A nanobody against a mite ferric-chelate reductase 1-like protein

The nanobody in this run covered a patch of β-strands, the loops beside them and a short, tyrosine-bearing helix on its target, a putative ferric-chelate reductase 1-like protein from Prostigmata. All structures and outcomes here were computed, and none was measured in the lab.

Target sequence: MHFRFAIAAVLYYYLTSCYVRCFPSGAPHESCETLSPERGHKAPSQPVQYAPFSVVATARNFEPGERIGVEIFQRDSRENFKGFMVQALDAYLHQPIGQFVPTHGMKLLRECAAVSHSDSRPKKAVNLVWQAPPDHSGEVIFRATIVQSKELYYANILAHNAQEYYFST

Starting nanobody: QVKLQESGGGLVQPGESLTLSCAVSVRDSVIVIMGWYRQAPGKQREMVASIIGRSFTNYLDSVKGRFTVSRDNTKNTVKLQMNSLKPEDTAIYYCNAVTLEGDRFVGYWGQGTQVTVSS

This is the structural model for those sequences.
């Protein structure tokens, strides 16, 4: 009886400790999902390999407080997008990390480490700046959802990392 | 096929300006990085200026404030405005264009244009 209670107590402590450390800015909550295009769309997301848009980040590695640029732009000049959401995630824990720098005409989702459009006008490109946490170094990935219409969107496009090119050359 | 055509090099005196231009012709690919590299005799090729997408620029420290890179995405043209030129800017300048082919960056190079700043 005592042995089984001790195991449960240790497991409970471990789970709660991990949960708090894994989400240093607070646990993700339902508000991050309210910007998912799947909530407002009746159709499934399109395959990302067919997306007529590119997402590129200037770096993957960050130092405390460093700024990283993220750009969404057309792959095909005939294809515009009307909406987007970009989220920054720790590359290994896949938790929200850092925050986007405020930009006119955009909505910040600070608890999700995300940014979205505030208007539905056709866009050819969007420039975003992300700022790393002030207290540690790490690696960040960016994922985007890009919307052309209510029925036509691409969820979970991963940004390509421009550092990859410079290190390979 | 990706083709690069550089122009605008030449011989100038210190303090003068030059504008380098590079037209990139590409079929069914998006140019995600454009830039300029240079190589002086006996030195390694070095990045001078680059632009990622439309607006994220990087510069070699020694040219900051003197050189400006810009891109016309409609024409896939990259330009390097070089002001206040110095003899140490003498080099062959190469245009660089980078596509994203699948999930890989692929770089393409021009043949270079000579910039000579007389001492």
């Amino acid at each position: 009886m005592h042995f089984r209670f001790a195991i449960a107590a240790v497991l409970y402590y471990y789970l709660t400790s991990c949960y708090v450390r894994c989400f240093p800015s607070g646990a993700p909550h339902e508000s991050c999902e309210t910007l998912s295009p799947e909530r407002g769309h009746k159709a499934p997301s399109q395959p990302v390999q067919y997306a007529p848009f590119s997402v590129v980040a200037t770096a993957r590695n960050f130092e405390p407080g460093e700024r990283i640029g993220v750009e969404i732009f057309q792959r095909d000049s005939r294809e515009n997008f009307k909406g987007f959401m970009v989220q920054a995630l720790d590359a290994y824990l896949h938790q929200p990390i850092g925050q986007f720098v405020p930009t006119h005409g955009m909505k910040l989702l600070r608890e999700c480490a995300a940014v979205s459009h505030s208007d539905s006008r056709p866009k050819k490109a969007v420039n975003l700046v992300w700022q790393a946490p002030p207290d540690h170094s790490g690696e960040v990935i960016f994922r985007a959802t890009i919307v052309q219409s209510k029925e036509l969107y691409y969820a979970n496009i991963l940004a390509h990392n421009a550092q990859e090119y410079y290190f390979s050359t | 096929q990706v083709k690069l055509q550089e122009s605008g090099g030449g011989l100038v005196q210190p303090g003068e300006s030059l504008t380098l231009s590079c037209a990139v012709s590409v079929r069914d690919s998006v140019i995600v990085i454009m830039g300029w590299y240079r190589q002086a005799p006996g030195k390694q090729r070095e990045m001078v200026a680059s632009i990622i997408g439309r607006s994220f620029t990087n510069y070699l420290d020694s040219v900051k404030g003197r050189f400006t890179v810009s891109r016309d995405n409609t024409k896939n043209t990259v330009k390097l405005q070089m002001n206040s030129l110095k003899p140490e800017d003498t080099a062959i300048y190469y245009c660089n264009a980078v596509t994203l082919e699948g999930d890989r960056f692929v770089g393409y190079w021009g043949q270079g244009t000579q910039v000579t700043v007389s001492s």

Residues are numbered sequentially along each chain, without an antibody numbering scheme. In the starting model, the binder's CDR1 lay against target F73 and R75, and CDR2 reached across the strands around target E71 and N127. CDR3 met target H160 and the helix carrying Y165. Each trial was compared with the baseline, meaning the best design up to that point.

Trial 1. S29L, in CDR1, improved predicted binding and became the baseline. Neither serine nor leucine held a steady contact with the target, and elsewhere binder I52 lost its packing against target A162. The contacts did not explain the gain.

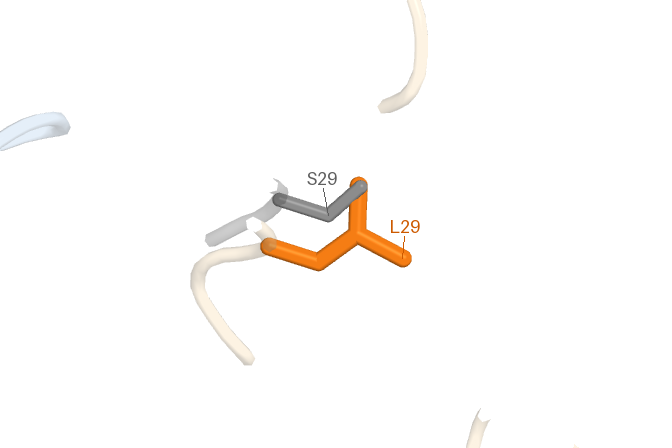
S29L, with no target residue near enough to draw; in the close-ups the old side chain is gray, the new one orange and target residues blue. These views use one predicted model apiece and draw its polar contacts as dashes; the discussion ignores those that don't recur across predictions.

Trial 2. V30K, also in CDR1, was predicted to bind far worse and was dropped. Valine had rested against target F73 and R75, whereas the lysine variant could not be placed with confidence. In this baseline's arrangement, a positive charge may have sat poorly so near the target's arginine.

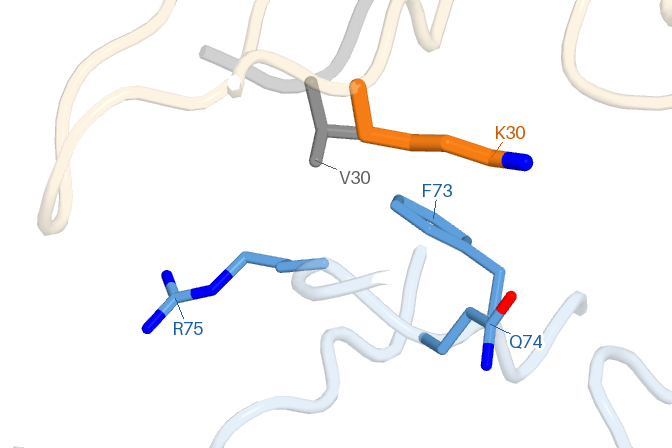
V30K with target F73, Q74 and R75.

Trial 3. F105I, in CDR3, sharply reduced predicted binding and was not kept. The phenylalanine had spread across target V56, H160, N161, A162 and Y165, bridging strand, loop and helix. Isoleucine gave no reliable model of the complex. It is also hydrophobic, but probably could not cover what a broad, flat ring had covered.

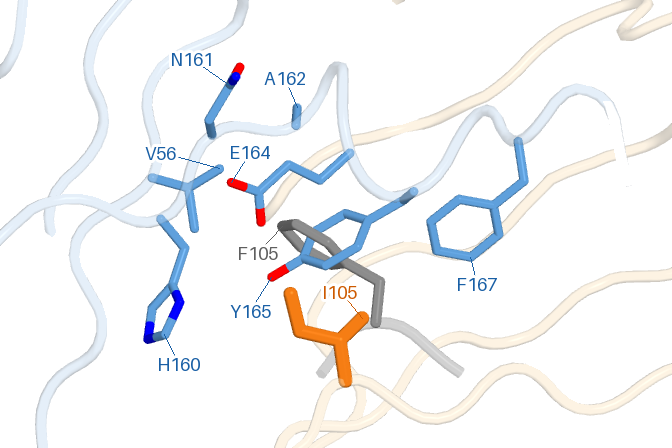
F105I with target V56, H160, N161, A162 and Y165.

Trial 4. With F56Y, in CDR2, the design ranked far lower, and the baseline stayed. Binder F56 had lain on target T58, G69, V70, E71 and N127, where the glycine's lack of a side chain lets a ring approach the strand closely. The tyrosine variant had no dependable binding geometry. Its one extra hydroxyl may have been crowded, or buried without a partner.

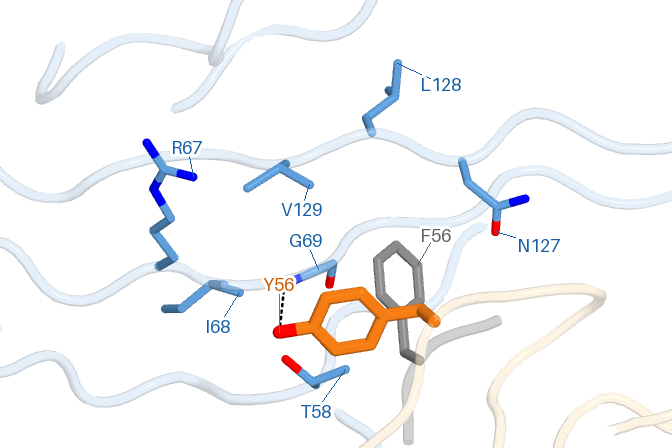
F56Y with target T58, R67, I68, G69 and N127.

Trial 5. F56Q made the nanobody much less likely to bind, by the model, and was discarded. A flexible polar amide replaced the ring that had covered the target around G69, and the docking became uncertain. Together with the tyrosine result, this suggested that the spot favored a nonpolar surface.

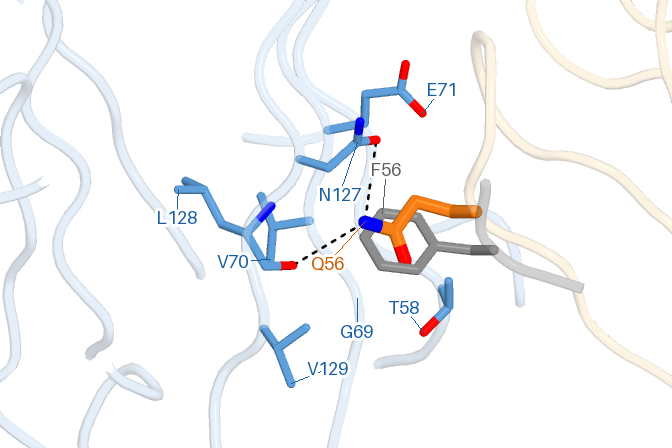
F56Q with target T58, G69, V70, E71 and N127.

Trial 6. L100N, in CDR3, ranked far below the baseline and was set aside. Leucine had packed against target H160, and with asparagine no trustworthy complex emerged. The two side chains have similar shapes, so the likely cost was the loss of hydrophobic surface against the histidine ring.

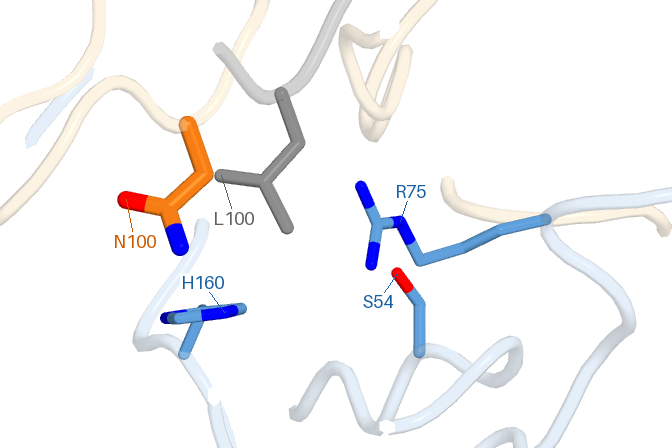
L100N with target S54, R75 and H160.

Trial 7. G107M, at the end of CDR3, brought a large drop in predicted binding and was rejected. Glycine had only grazed target Y165, while methionine packed against it, so the added contact did not account for the result. The loop may have needed glycine's backbone freedom, or the small space it occupied beside the tyrosine.

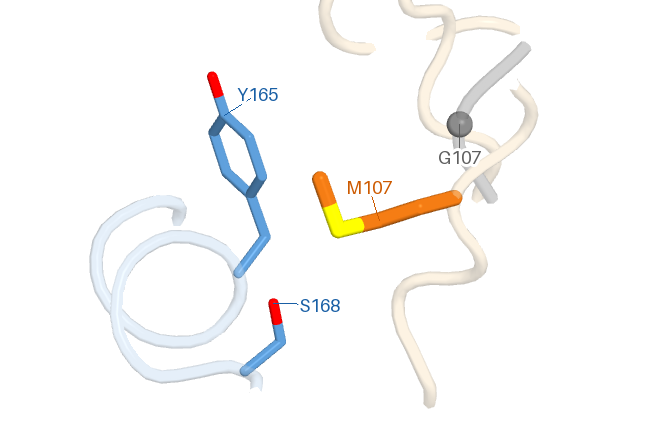
G107M with target Y165 and S168.

Trial 8. F105L was predicted to bind much worse, so phenylalanine stayed. Leucine retained the contact with target Y165 but gave up those with V56, H160, N161 and A162, and binder D103 also came away from target H160. Both aliphatic replacements had now fallen short, which pointed to the size and flatness of the ring as the useful properties.

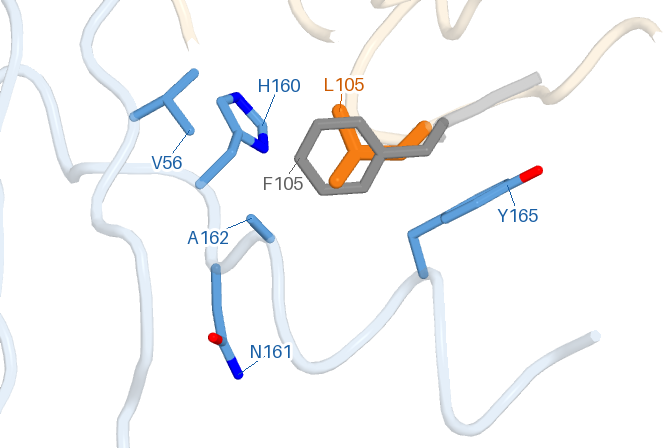
F105L with target V56, H160, N161, A162 and Y165.

Trial 9. I33Y, in CDR1, ranked much lower and was not carried forward. Isoleucine had made only glancing contact with target A162 and Y166, and the model could not settle on a position for the tyrosine variant. A light contact need not mean spare room, and the larger ring may have crowded the target's helix.

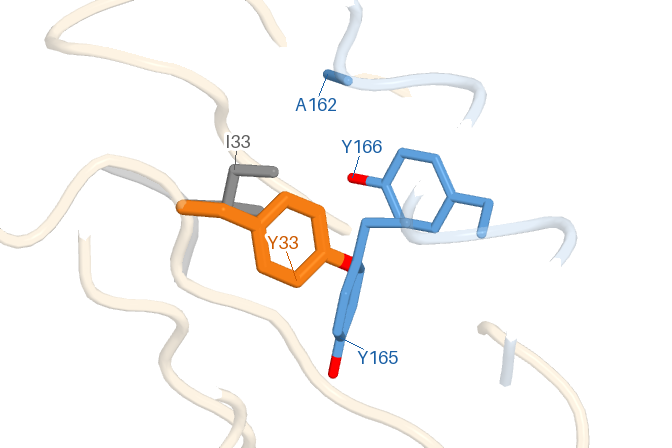
I33Y with target A162, Y165 and Y166, the two designs superimposed.

Trial 10. Predicted binding fell steeply with F56I, and the change was dropped. The phenylalanine's packing on the target strand from G69 to E71 gave way to an uncertain complex. A nonpolar side chain was apparently not enough here, perhaps because a short, β-branched one cannot lie along the strand as a ring does.

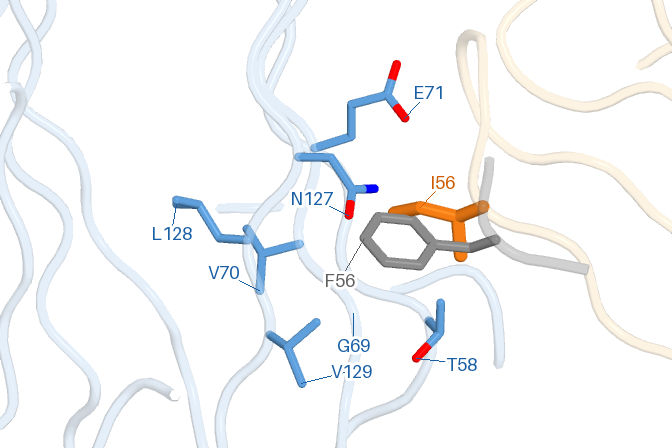
F56I with target T58, G69, V70, E71 and N127.

Trial 11. L100M was predicted to bind worse, and leucine was retained. Methionine kept the packing on target H160 and also reached target S54. The penalty was milder than with asparagine, consistent with a preference for hydrophobic side chains. The contacts did not show why leucine did better, though methionine's flexibility may have carried a cost.

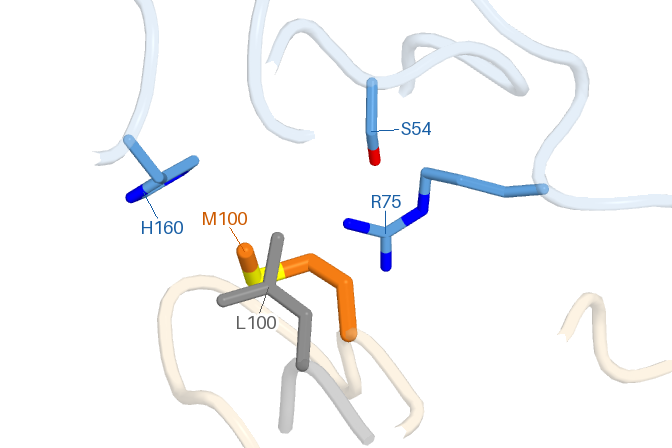
L100M with target S54, R75 and H160.

Trial 12. G53L, in CDR2, greatly improved predicted binding and became the new baseline. Glycine had scarcely reached target E71, whereas leucine packed against target V56, T58, V70 and E71, apparently filling an empty patch on the strands. The rest of the interface adjusted. Binder F56 left target V70 and E71, and binder V30 left target R75. Binder I33 now packed on target Y165 and Y166, and binder R54 gained a hydrogen bond to target N127. The benefit probably came from both the new hydrophobic contact and this reseating.

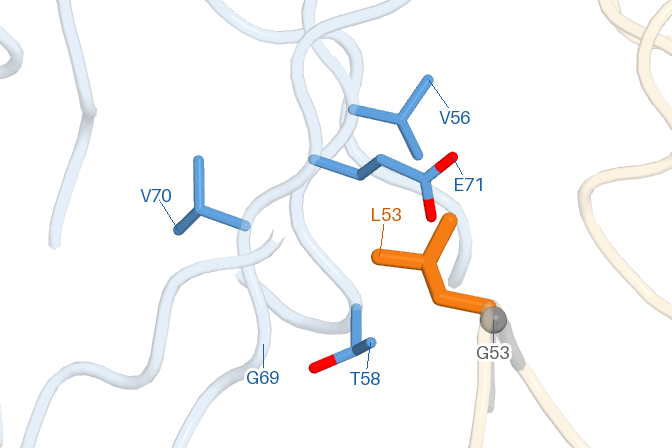
G53L with target V56, T58, G69, V70 and E71, the two designs superimposed.

Trial 13. V98T, in CDR3, left the design far less likely to bind, by the model, and was rejected. Valine had packed on target Y165, but threonine made no lasting contact. The hydrogen bonds from binder N96 to target Y165 and binder S50 to target Y166 also disappeared, as did the packing of binder L53 on target V70. Swapping one methyl for a hydroxyl seemed to remove a nonpolar support that held the helix in place against the binder.

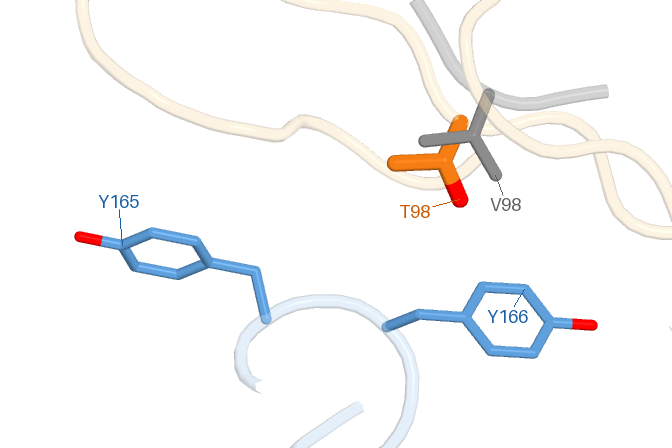
V98T with target Y165 and Y166.

Trial 14. With S50A, in CDR2, predicted binding was essentially unchanged, and the baseline kept its serine. Alanine gave up the hydrogen bond to target Y166, and the one between binder R54 and target N127 went too. Neither appeared to contribute much, perhaps because water can satisfy such groups about as well.

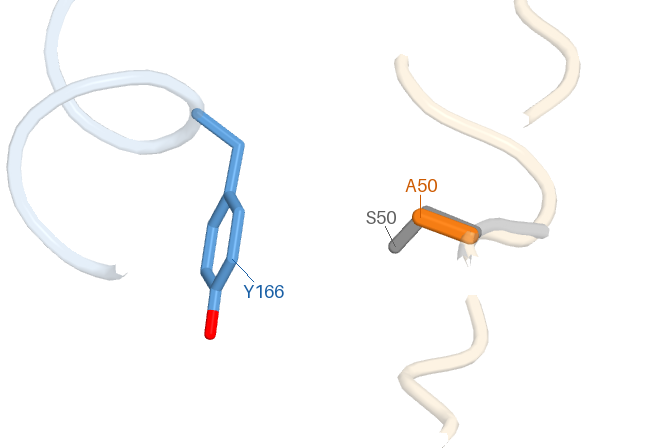
S50A with target Y166.

Trial 15. V30K, this time on the baseline containing L53, ranked higher and was adopted. Valine had packed only on target F73. Lysine kept that contact and added a salt bridge to target E71. Binder V32 moved from target F73 to V56, and binder R54 lost its hydrogen bond to target N127. The same change had been heavily penalized in trial 2, and the two baselines differed only by G53L. By moving position 30 away from target R75, that leucine plausibly let the lysine pair with the glutamate.

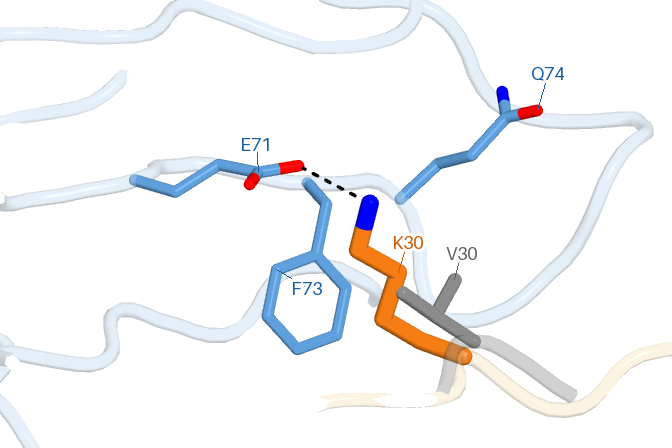
V30K with target E71, F73 and Q74.

Trial 16. F56M reduced predicted binding and was not kept. By now binder F56 lay on target T58, R67, I68 and G69. Methionine held on to T58 and reached target Q163, but left the other three. Binder L53 also lost target V70, and binder N96 lost its hydrogen bond to target Y165. The drop was smaller than for the earlier replacements, although the baseline was different, and again the flat ring seemed the better match for the strand.

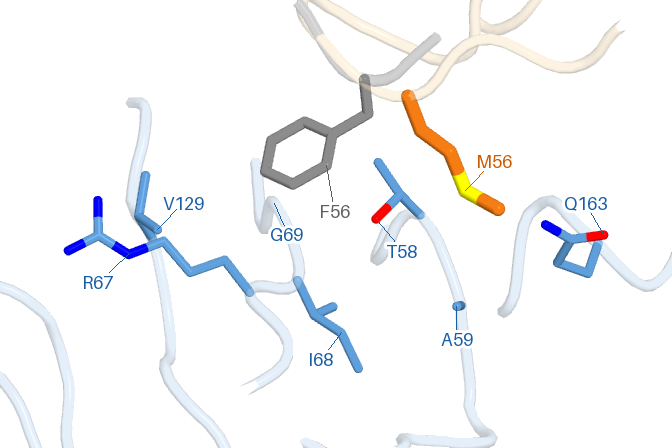
F56M with target T58, R67, I68, G69 and Q163.

Trial 17. K30T was predicted to bind worse, so lysine stayed. Threonine still packed on target F73 but could not form the salt bridge to E71, and binder V32 returned from target V56 to F73. This resembled the arrangement with valine, supporting the inference that lysine's advantage on this baseline came from its charge and reach.

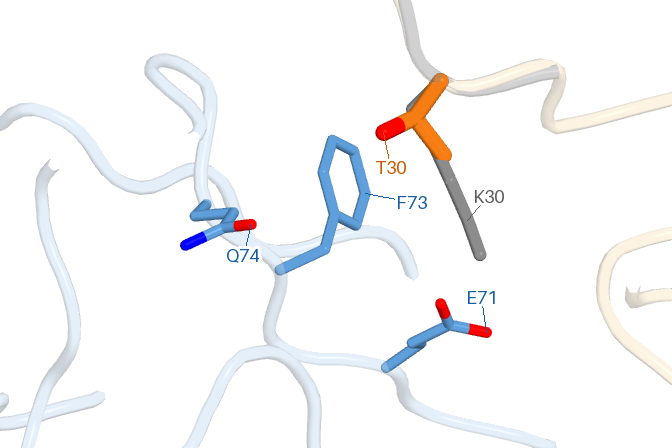
K30T with target E71, F73 and Q74.

The best design was the one from trial 15, carrying S29L, V30K and G53L. It ranked far above the starting nanobody, and its interface was predicted with confidence.

Final nanobody: QVKLQESGGGLVQPGESLTLSCAVSVRDLKIVIMGWYRQAPGKQREMVASIILRSFTNYLDSVKGRFTVSRDNTKNTVKLQMNSLKPEDTAIYYCNAVTLEGDRFVGYWGQGTQVTVSS

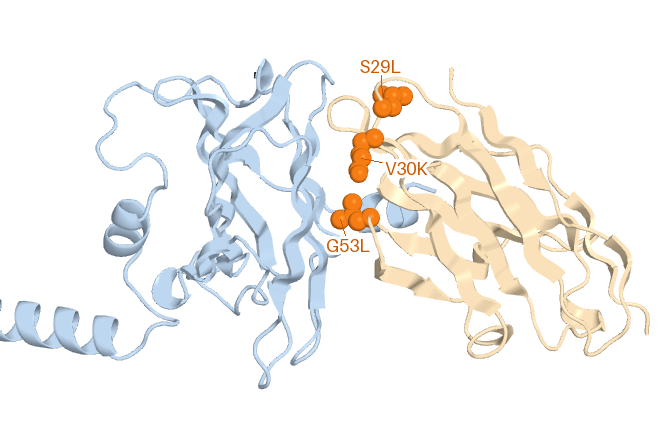
The whole final complex, with the target pale blue, the binder pale orange and the side chains that differ from the start shown as orange spheres.

The predictions favor a binder that covers both the strands and the helix with well-fitted nonpolar side chains. On the strands, they favor leucine at binder position 53, against target V56, T58, V70 and E71, and phenylalanine at 56, over target G69. With that leucine present, lysine at binder position 30 can lie on target F73 and pair with E71. Leucine at 29 was also favored, for no reason visible in the contacts.

On the helix side, the model favors binder F105 spanning target H160 to Y165, binder V98 against target Y165, and binder L100 against target H160. Binder I33 and N96 add packing and a hydrogen bond at the target's tyrosines, while the hydrogen bond from binder S50 appears dispensable. The changes to avoid, by these predictions, are polar replacements at binder positions 56, 98 and 100, aliphatic replacements for either interface phenylalanine, extra bulk at 33 or 107, and lysine at 30 without leucine at 53.